Q: How does a nanobody grip a mostly helical surface where greasy side chains lie among acidic ones? It has to cover the former without stranding the latter away from water. The target is an endonuclease domain-containing protein from Microbacterium.

Target sequence: MSVLDALIHASECVDDVDFVAAVDSALHLQLLTRRDLDRLFSAVRPAKRLLRRLVNGRAESGTETIVRLLAIRLGFRVEVQKYIDGVGRVDLLLDGWLVVECDSKAHHSSWDEQREDRRRDQELAKRGYASYRALAEDILFHLDRVEAALRGYLLVGRKQLAGV

Starting nanobody: QVQLVESGGGLVQAGGSLRLSCAASGFTSTIYVMGWYRQAPGKEREFVAAISIILLSTYYADSVKGRFTISRDNAKNTVYLQMNSLKPEDTAVYYCAVRTGFLTSDSERNIYWGQGTQVTVSS

Modelled complex:
Amino acid sequence: MSVLDALIHASECVDDVDFVAAVDSALHLQLLTRRDLDRLFSAVRPAKRLLRRLVNGRAESGTETIVRLLAIRLGFRVEVQKYIDGVGRVDLLLDGWLVVECDSKAHHSSWDEQREDRRRDQELAKRGYASYRALAEDILFHLDRVEAALRGYLLVGRKQLAGV
Amino acid sequence: QVQLVESGGGLVQAGGSLRLSCAASGFTSTIYVMGWYRQAPGKEREFVAAISIILLSTYYADSVKGRFTISRDNAKNTVYLQMNSLKPEDTAVYYCAVRTGFLTSDSERNIYWGQGTQVTVSS
């Protein structure tokens, strides 16, 4: 069974969000091409074709896709793999001000690596961004914790809009 | 009917190795993630490692990265944790964890836990 055939079958068997995450992962792993997306979505039932607009081949990991879809459901505008001058590429940018990093990379526990993460957060803060580092274990096992944090950031945004 | 059977725990000297296994059976829903947590006396349960079956990726806590390796036997719904270069601070009860859903599910309704296996690392 080809990867394309397996994904067509999955569109009927798994949650819509999990299906989109599987498609994103397959694109990132180069198991599907962008031309294969046309074939995939013409082969799924018409009710499923709208899910194509949620697919984002720029995601670097499945954990990024899960947090992206959660953020969209919560009402955030989401940009994926955004380049910020002076900082580099961030995983997600929510509403233009909240950077979310999904633990998609192997890390060493050294003091030097921890310092580099803190300096990156400082550079983001200097430029007017807030940052949130979502733990992979929370994304995978305790997504409610990630949701709670993002809902807290919705409150921050609403307070700013309402003024002081 | 759902069962998670853990094995491979025991007593080992610092610098040694152990291999934990967790066999999953009785699931009627798709397994998305298999992994390991651990709990030392007087501490909160902490994440160790996971393998995402749907996302085809592995994840590790910083404290175990480079020393522990998670793997899966697709044919048997079994996950393994190879633990090398063990330290006394690795002493804990290790719990197998399985998740059957992602974004739309309450994590407590879709996470299944094993009974735990003791790992003791002597200095």

A: Every structure and outcome here is computed rather than measured, with binding predicted from how a model scores the interface. Numbering runs sequentially along each chain, without an antibody scheme. Initially, the binder's Val33, Tyr37, Ala50, Ala97, Arg99 and Ile111 surround target Phe141, while Leu55 in CDR2 rests against target Ala21, Gly62 and Ile66. Each round alters the template, meaning the best design so far, and is judged against it.

Q: What do A97Y and S107P do in CDR3?

A: The pair is far inferior by the score. In the template, Ala97 lies against target Phe141, and Ser107 touches target His142 and hydrogen-bonds to Asp144. The variant has no reliable pose. Tyrosine may crowd the phenylalanine, and proline removes a hydroxyl while constraining the loop, but their effects cannot be separated.

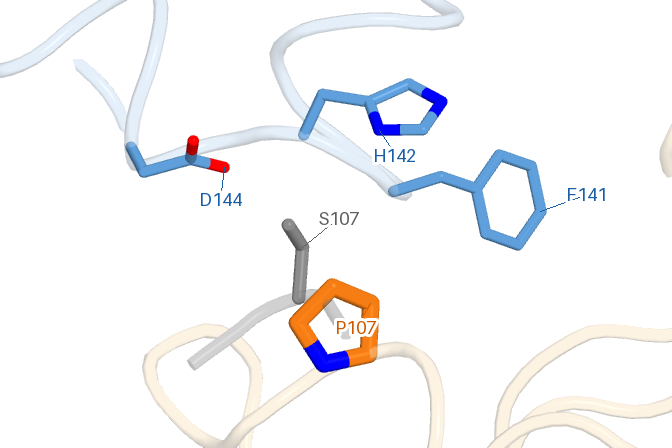
S107P near target Phe141, His142 and Asp144, with the old side chain gray, the new one orange and target residues blue. These views use one predicted model apiece and draw its polar contacts as dashes; the description keeps to bonds found in a majority of the models.

Q: And L103R, also in CDR3?

A: It is superior by the score and becomes the template. Leucine sits against target Ile66, whereas arginine only grazes target Asp15 and Leu143. Binder Thr30 and Tyr32 gain hydrogen bonds to the target backbone at Cys13 and Asp15, though Arg99 loses its bond to target Phe141. A positive charge plausibly suits this acidic neighborhood.

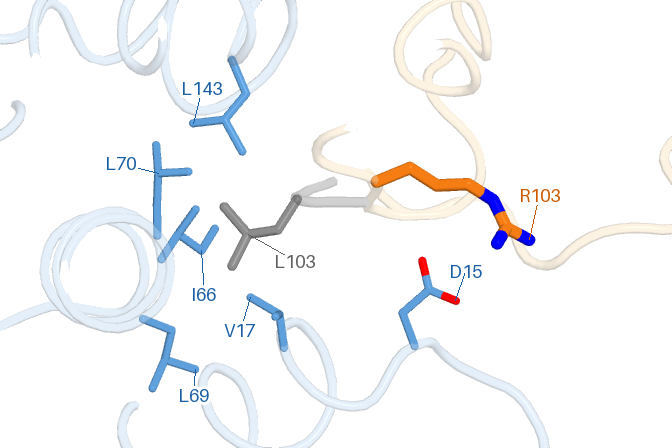
L103R with target Asp15, Ile66 and Leu143.

Q: What about R99N with T104Y in that loop?

A: By the score, this is inferior. Asparagine keeps arginine's contact with target Phe141 and its hydrogen bond to the Leu140 backbone, but cannot form the salt bridge to Asp18. Tyr104 replaces threonine's faint contacts with packing on target Val17, Leu69 and Arg73. The lost charge pair may outweigh that gain, although neither substitution is isolated.

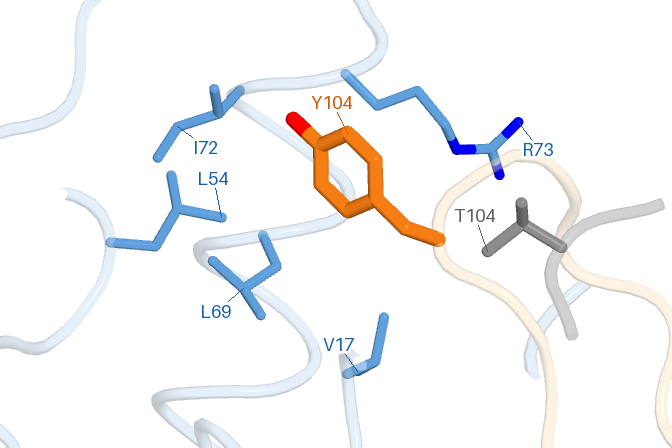
T104Y near target Val17, Leu69 and Arg73, with the old binder laid onto the new pose.

Q: How does G35R in CDR1 fare?

A: It comes out far inferior by the score. Gly35 just brushes target Phe141, and with arginine there is no dependable pose. Probably a long, charged side chain has no room beside that ring.

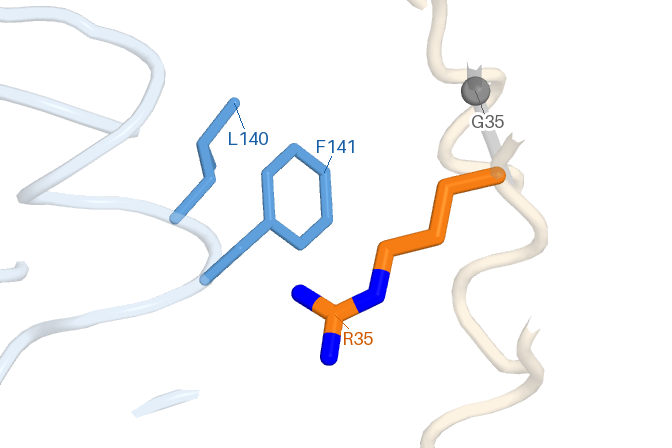
G35R beside target Leu140 and Phe141.

Q: What happens with L55I and T104V?

A: The result is inferior by the score. Leu55 contacts target Ala21, Gly62 and Thr63; isoleucine keeps only Gly62 of these, along with the backbone hydrogen bond to target Ser25. Val104 remains as peripheral as threonine. Branching nearer the backbone may fit position 55 less well.

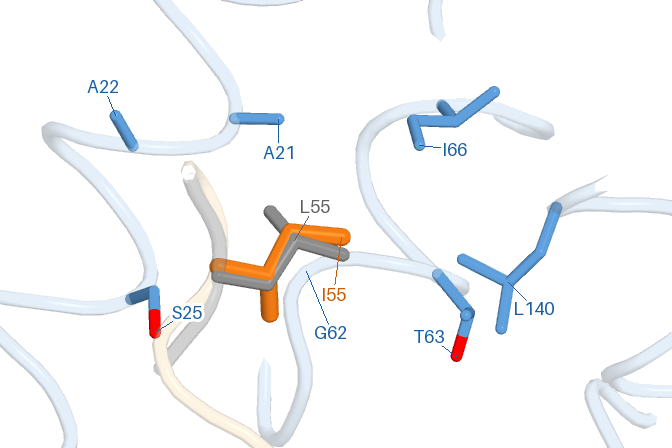
L55I with target Ala21, Ser25, Gly62 and Thr63.

Q: And L55F together with G101E in CDR3?

A: That is also inferior by the score. Phenylalanine keeps leucine's packing partners and adds others, including target Ala22 and Ile66. However, glutamate puts a negative charge near target Asp15, which glycine merely skims. Repulsion is a reasonable suspect, though the larger ring could contribute.

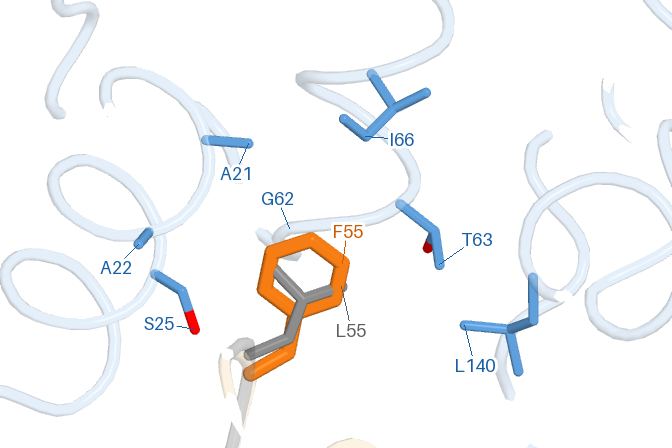
L55F among target Ala21, Ala22, Ser25, Gly62, Thr63 and Ile66.

Q: What does I111L do in CDR3?

A: The score is essentially unchanged, so the template stays. Both isomers lean on target Phe141, suggesting that either hydrophobic shape serves here.

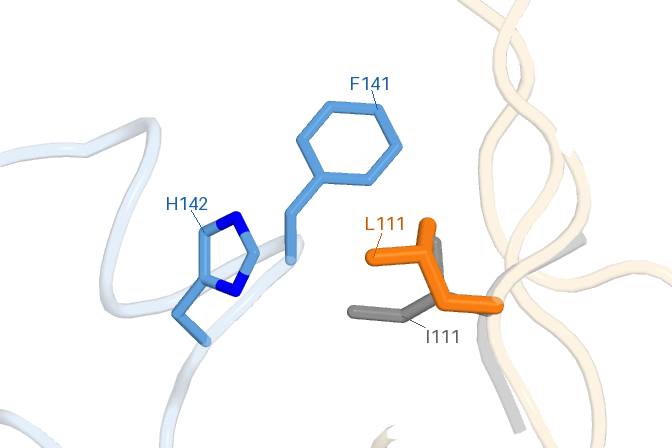
I111L beside target Phe141 and His142.

Q: What about L55G alone?

A: By the score it is far inferior. Glycine makes no lasting target contact, giving up the packing on Ala21, Gly62 and Thr63 and the hydrogen bond to Ser25. Binder Leu56 now touches target Ser25, without making up the loss. As a lone substitution, this argues that nonpolar bulk at 55 matters, though added loop flexibility may also count.

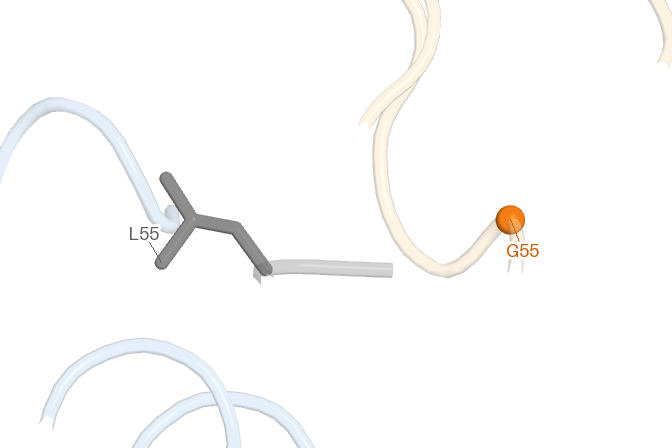
L55G, with the old binder laid onto the new pose and no target residue near enough to draw.

Q: How does R99K compare?

A: It is about level by the score and is not kept. Lysine stays against target Phe141 but lacks arginine's salt bridge to Asp18 and hydrogen bond to the Leu140 backbone. Binder Phe102 gains contact with target Leu140, which may compensate.

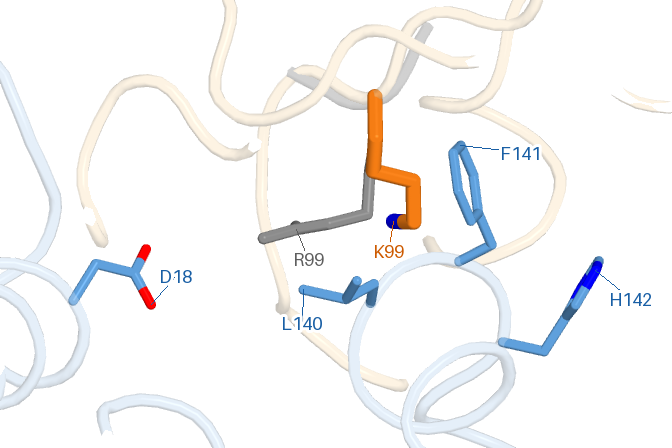
R99K with target Asp18, Leu140 and Phe141.

Q: And E108V in CDR3, combined with I111L?

A: Again the score hardly moves, and the template stands. Glu108 lies near the like charge of target Asp144, while valine finds no consistent partner. Leu111 preserves the contact with target Phe141. Removing the apparent repulsion brings no net benefit, perhaps because binder Thr30 also loses its hydrogen bond.

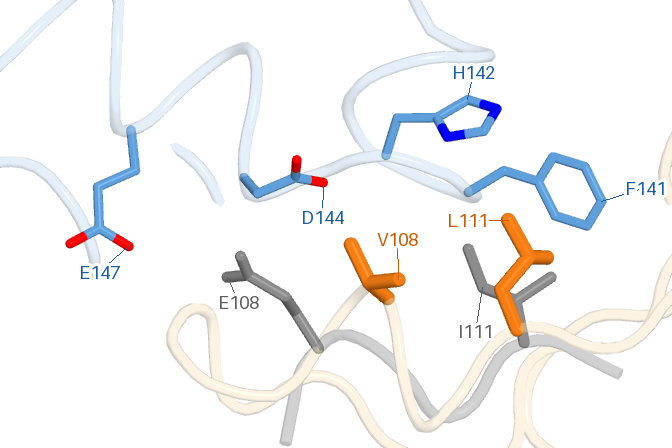
I111L and E108V with target Phe141, His142, Asp144 and Glu147.

Q: What comes of Y59F in CDR2 with G101L?

A: This round is inferior by the score. Phe59 retains tyrosine's contacts with target Thr63, Ala136 and Leu140 and adds target Asp103. Leu101 loses glycine's light touch on target Asp15. Binder Thr30 and Tyr32 also lose their hold on the target from Cys13 to Asp15, which may explain the decline.

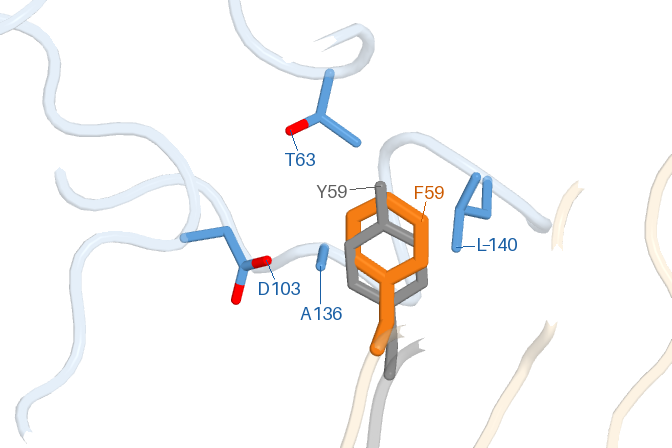
Y59F with target Thr63, Asp103, Ala136 and Leu140.

Q: What about L55N and R103Y?

A: Together they are far inferior by the score. Asparagine only skims target Ser25, Ser61 and Gly62, where leucine is well seated. Tyr103 exchanges arginine's slight contacts for packing on target Val17, Leu69, Leu70 and Arg73, and the pose shifts. A polar residue at 55 probably suits its patch poorly, but the tyrosine may also draw the binder out of place.

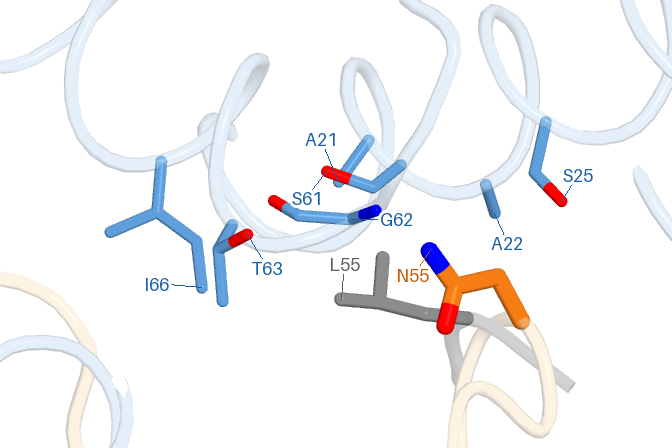
L55N near target Ala21, Ser25, Ser61 and Gly62.

Q: How do Y32R in CDR1 and I54V in CDR2 fare?

A: They are superior by the score, and both join Arg103 in the template. Tyr32 contacts target Val14, Asp15 and Asp18; arginine instead hydrogen-bonds to the target's Leu140 backbone. Position 54 keeps target Asp18 and trades Ala22 for Val14. Binder Arg99 regains its bond to the backbone of target Phe141. Other contacts are lost, and neither substitution can take the credit alone.

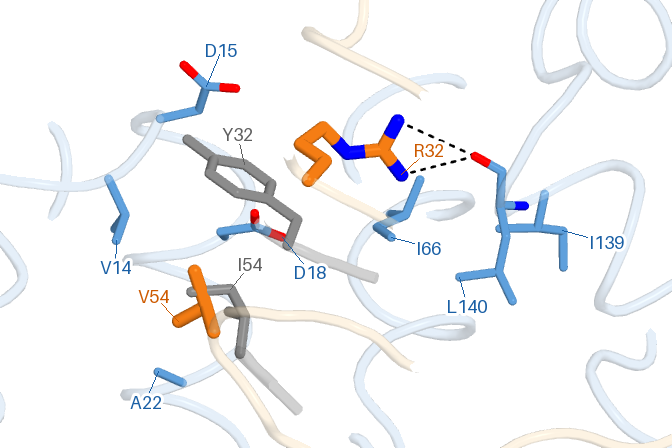
Y32R and I54V with target Val14, Asp15, Asp18, Ala22 and Leu140.

Q: And T30E in CDR1 with A97Y?

A: The score rates this far inferior. Thr30 lightly touches target Cys13 and Ala97 abuts target Phe141, but the variant cannot be placed with confidence. Both rounds containing A97Y end this way, which suggests crowding without proving it.

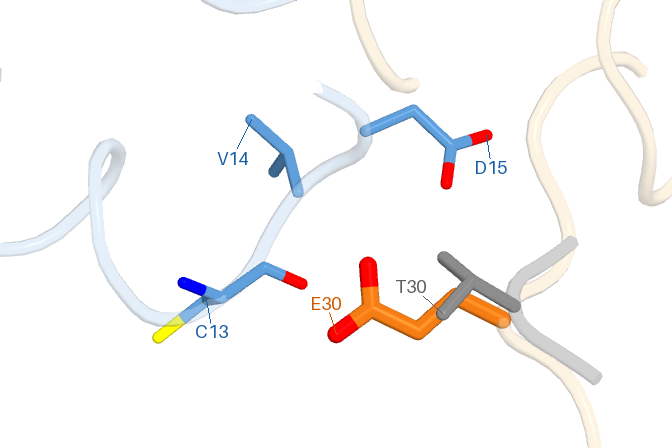
T30E near target Cys13, Val14 and Asp15, with the variant laid onto the earlier design's pose.

Q: What does R99K do on this template?

A: Here it is inferior by the score. Lysine still lies against target Phe141 but loses arginine's hydrogen bond to that residue's backbone, and binder Arg32 loses its bond to target Leu140. Arginine's broader array of hydrogen-bond donors seems to matter more in this setting, so a substitution that is neutral on one template can be costly on another.

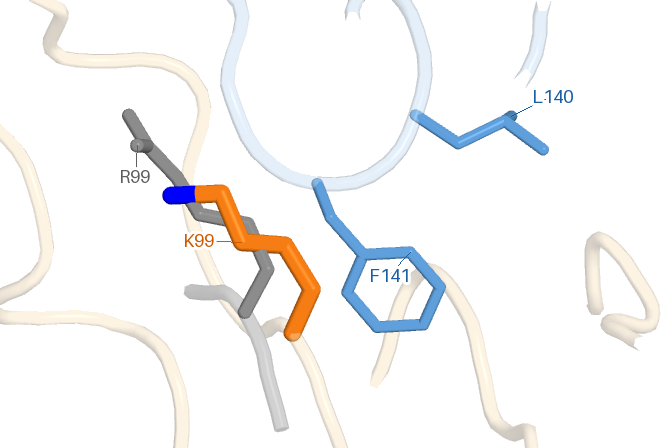
R99K beside target Leu140 and Phe141.

Q: What about A97Q with R99I?

A: This pair is far inferior by the score. Both original residues contact target Phe141, and no trustworthy pose emerges without them. Glutamine may be too large, and isoleucine's side chain cannot donate arginine's hydrogen bond. Either could be responsible.

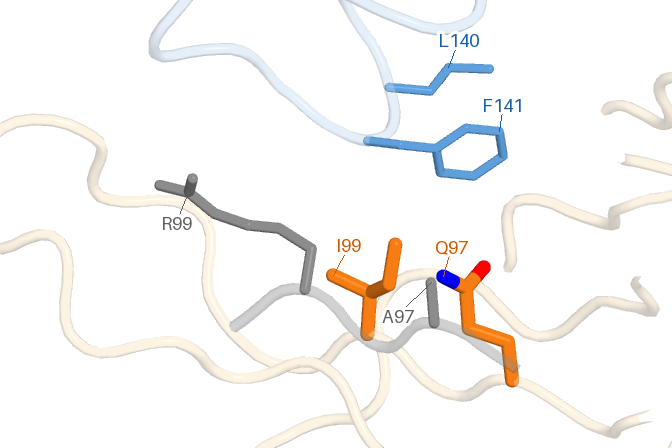
R99I and A97Q with target Leu140 and Phe141.

Q: And A50M in CDR2 with G101D?

A: By the score, the variant is far inferior. Methionine extends alanine's contact with target Phe141 to Ala136, Glu137 and Leu140, while binder Phe47 loses touch with that ring. Aspartate, unlike glycine, brings a like charge close to target Asp15. Crowding, repulsion or both could account for the drop.

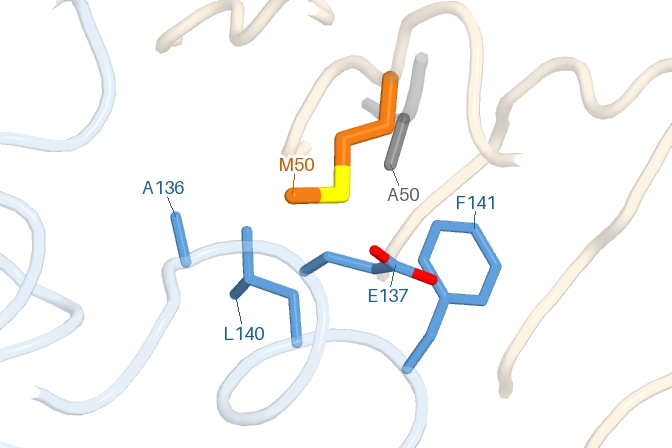
A50M with target Ala136, Glu137, Leu140 and Phe141.

Q: What does R32V do?

A: It is superior by the score and is carried forward. Valine gives up arginine's bond to the backbone of target Leu140 and settles against target Val14. Binder Arg99 now bonds to that backbone and forms a salt bridge with target Asp18, while Gly101 gains a backbone-to-backbone hydrogen bond with target Asp15. A compact hydrophobe may both suit Val14 and free Arg99 from a competing positive neighbor.

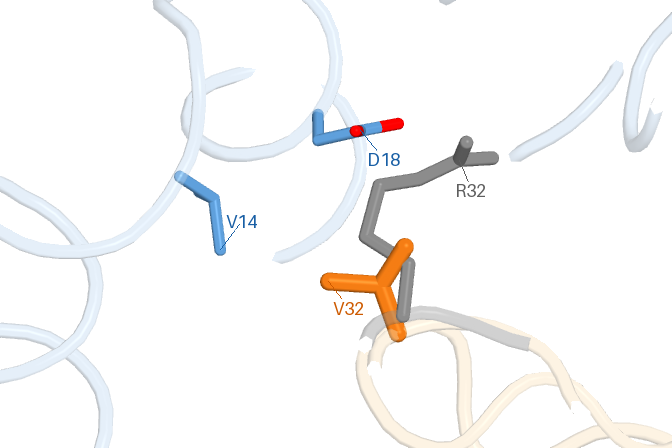
R32V near target Val14 and Asp18, with the old binder laid onto the new pose.

Q: Which design is best overall?

A: The one carrying Y32V, I54V and L103R relative to the start. It is far superior to that start by the score, with a confidently predicted interface in which binder Arg103 forms salt bridges to target Asp15 and Asp18.

Final sequence: QVQLVESGGGLVQAGGSLRLSCAASGFTSTIVVMGWYRQAPGKEREFVAAISIVLLSTYYADSVKGRFTISRDNAKNTVYLQMNSLKPEDTAVYYCAVRTGFRTSDSERNIYWGQGTQVTVSS

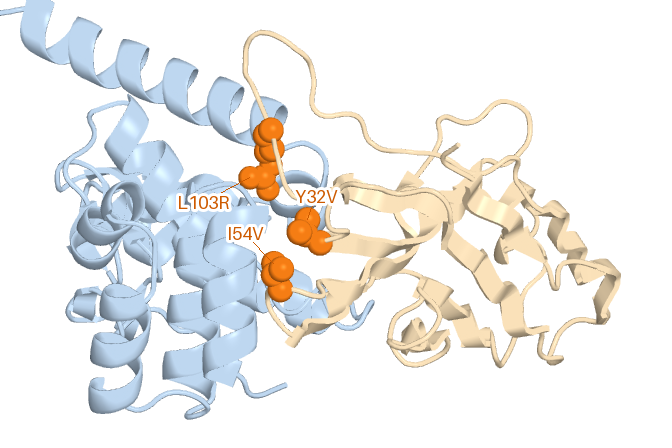
The whole final complex, target pale blue and binder pale orange, with side chains that differ from the start as orange spheres.

Q: What does this target want from a binder?

A: The predictions favor a snug enclosure for target Phe141, built from binder Val33, Tyr37, Ala50, Ala97, Arg99 and Ile111, with leucine tolerated at 111. They favor keeping binder position 35 small, and probably 50 and 97, although those two change only in pairs. Leucine is the preferred residue at 55, covering the target patch around Ala21 and Gly62, and valine at 32 suits target Val14.

Near target Asp15 and Asp18, the predictions favor binder arginines at 99 and 103 and glycine at 101. The things to avoid are bulk crowding target Phe141, loss of the nonpolar side chain at binder position 55 and, on paired evidence only, an acid at 101.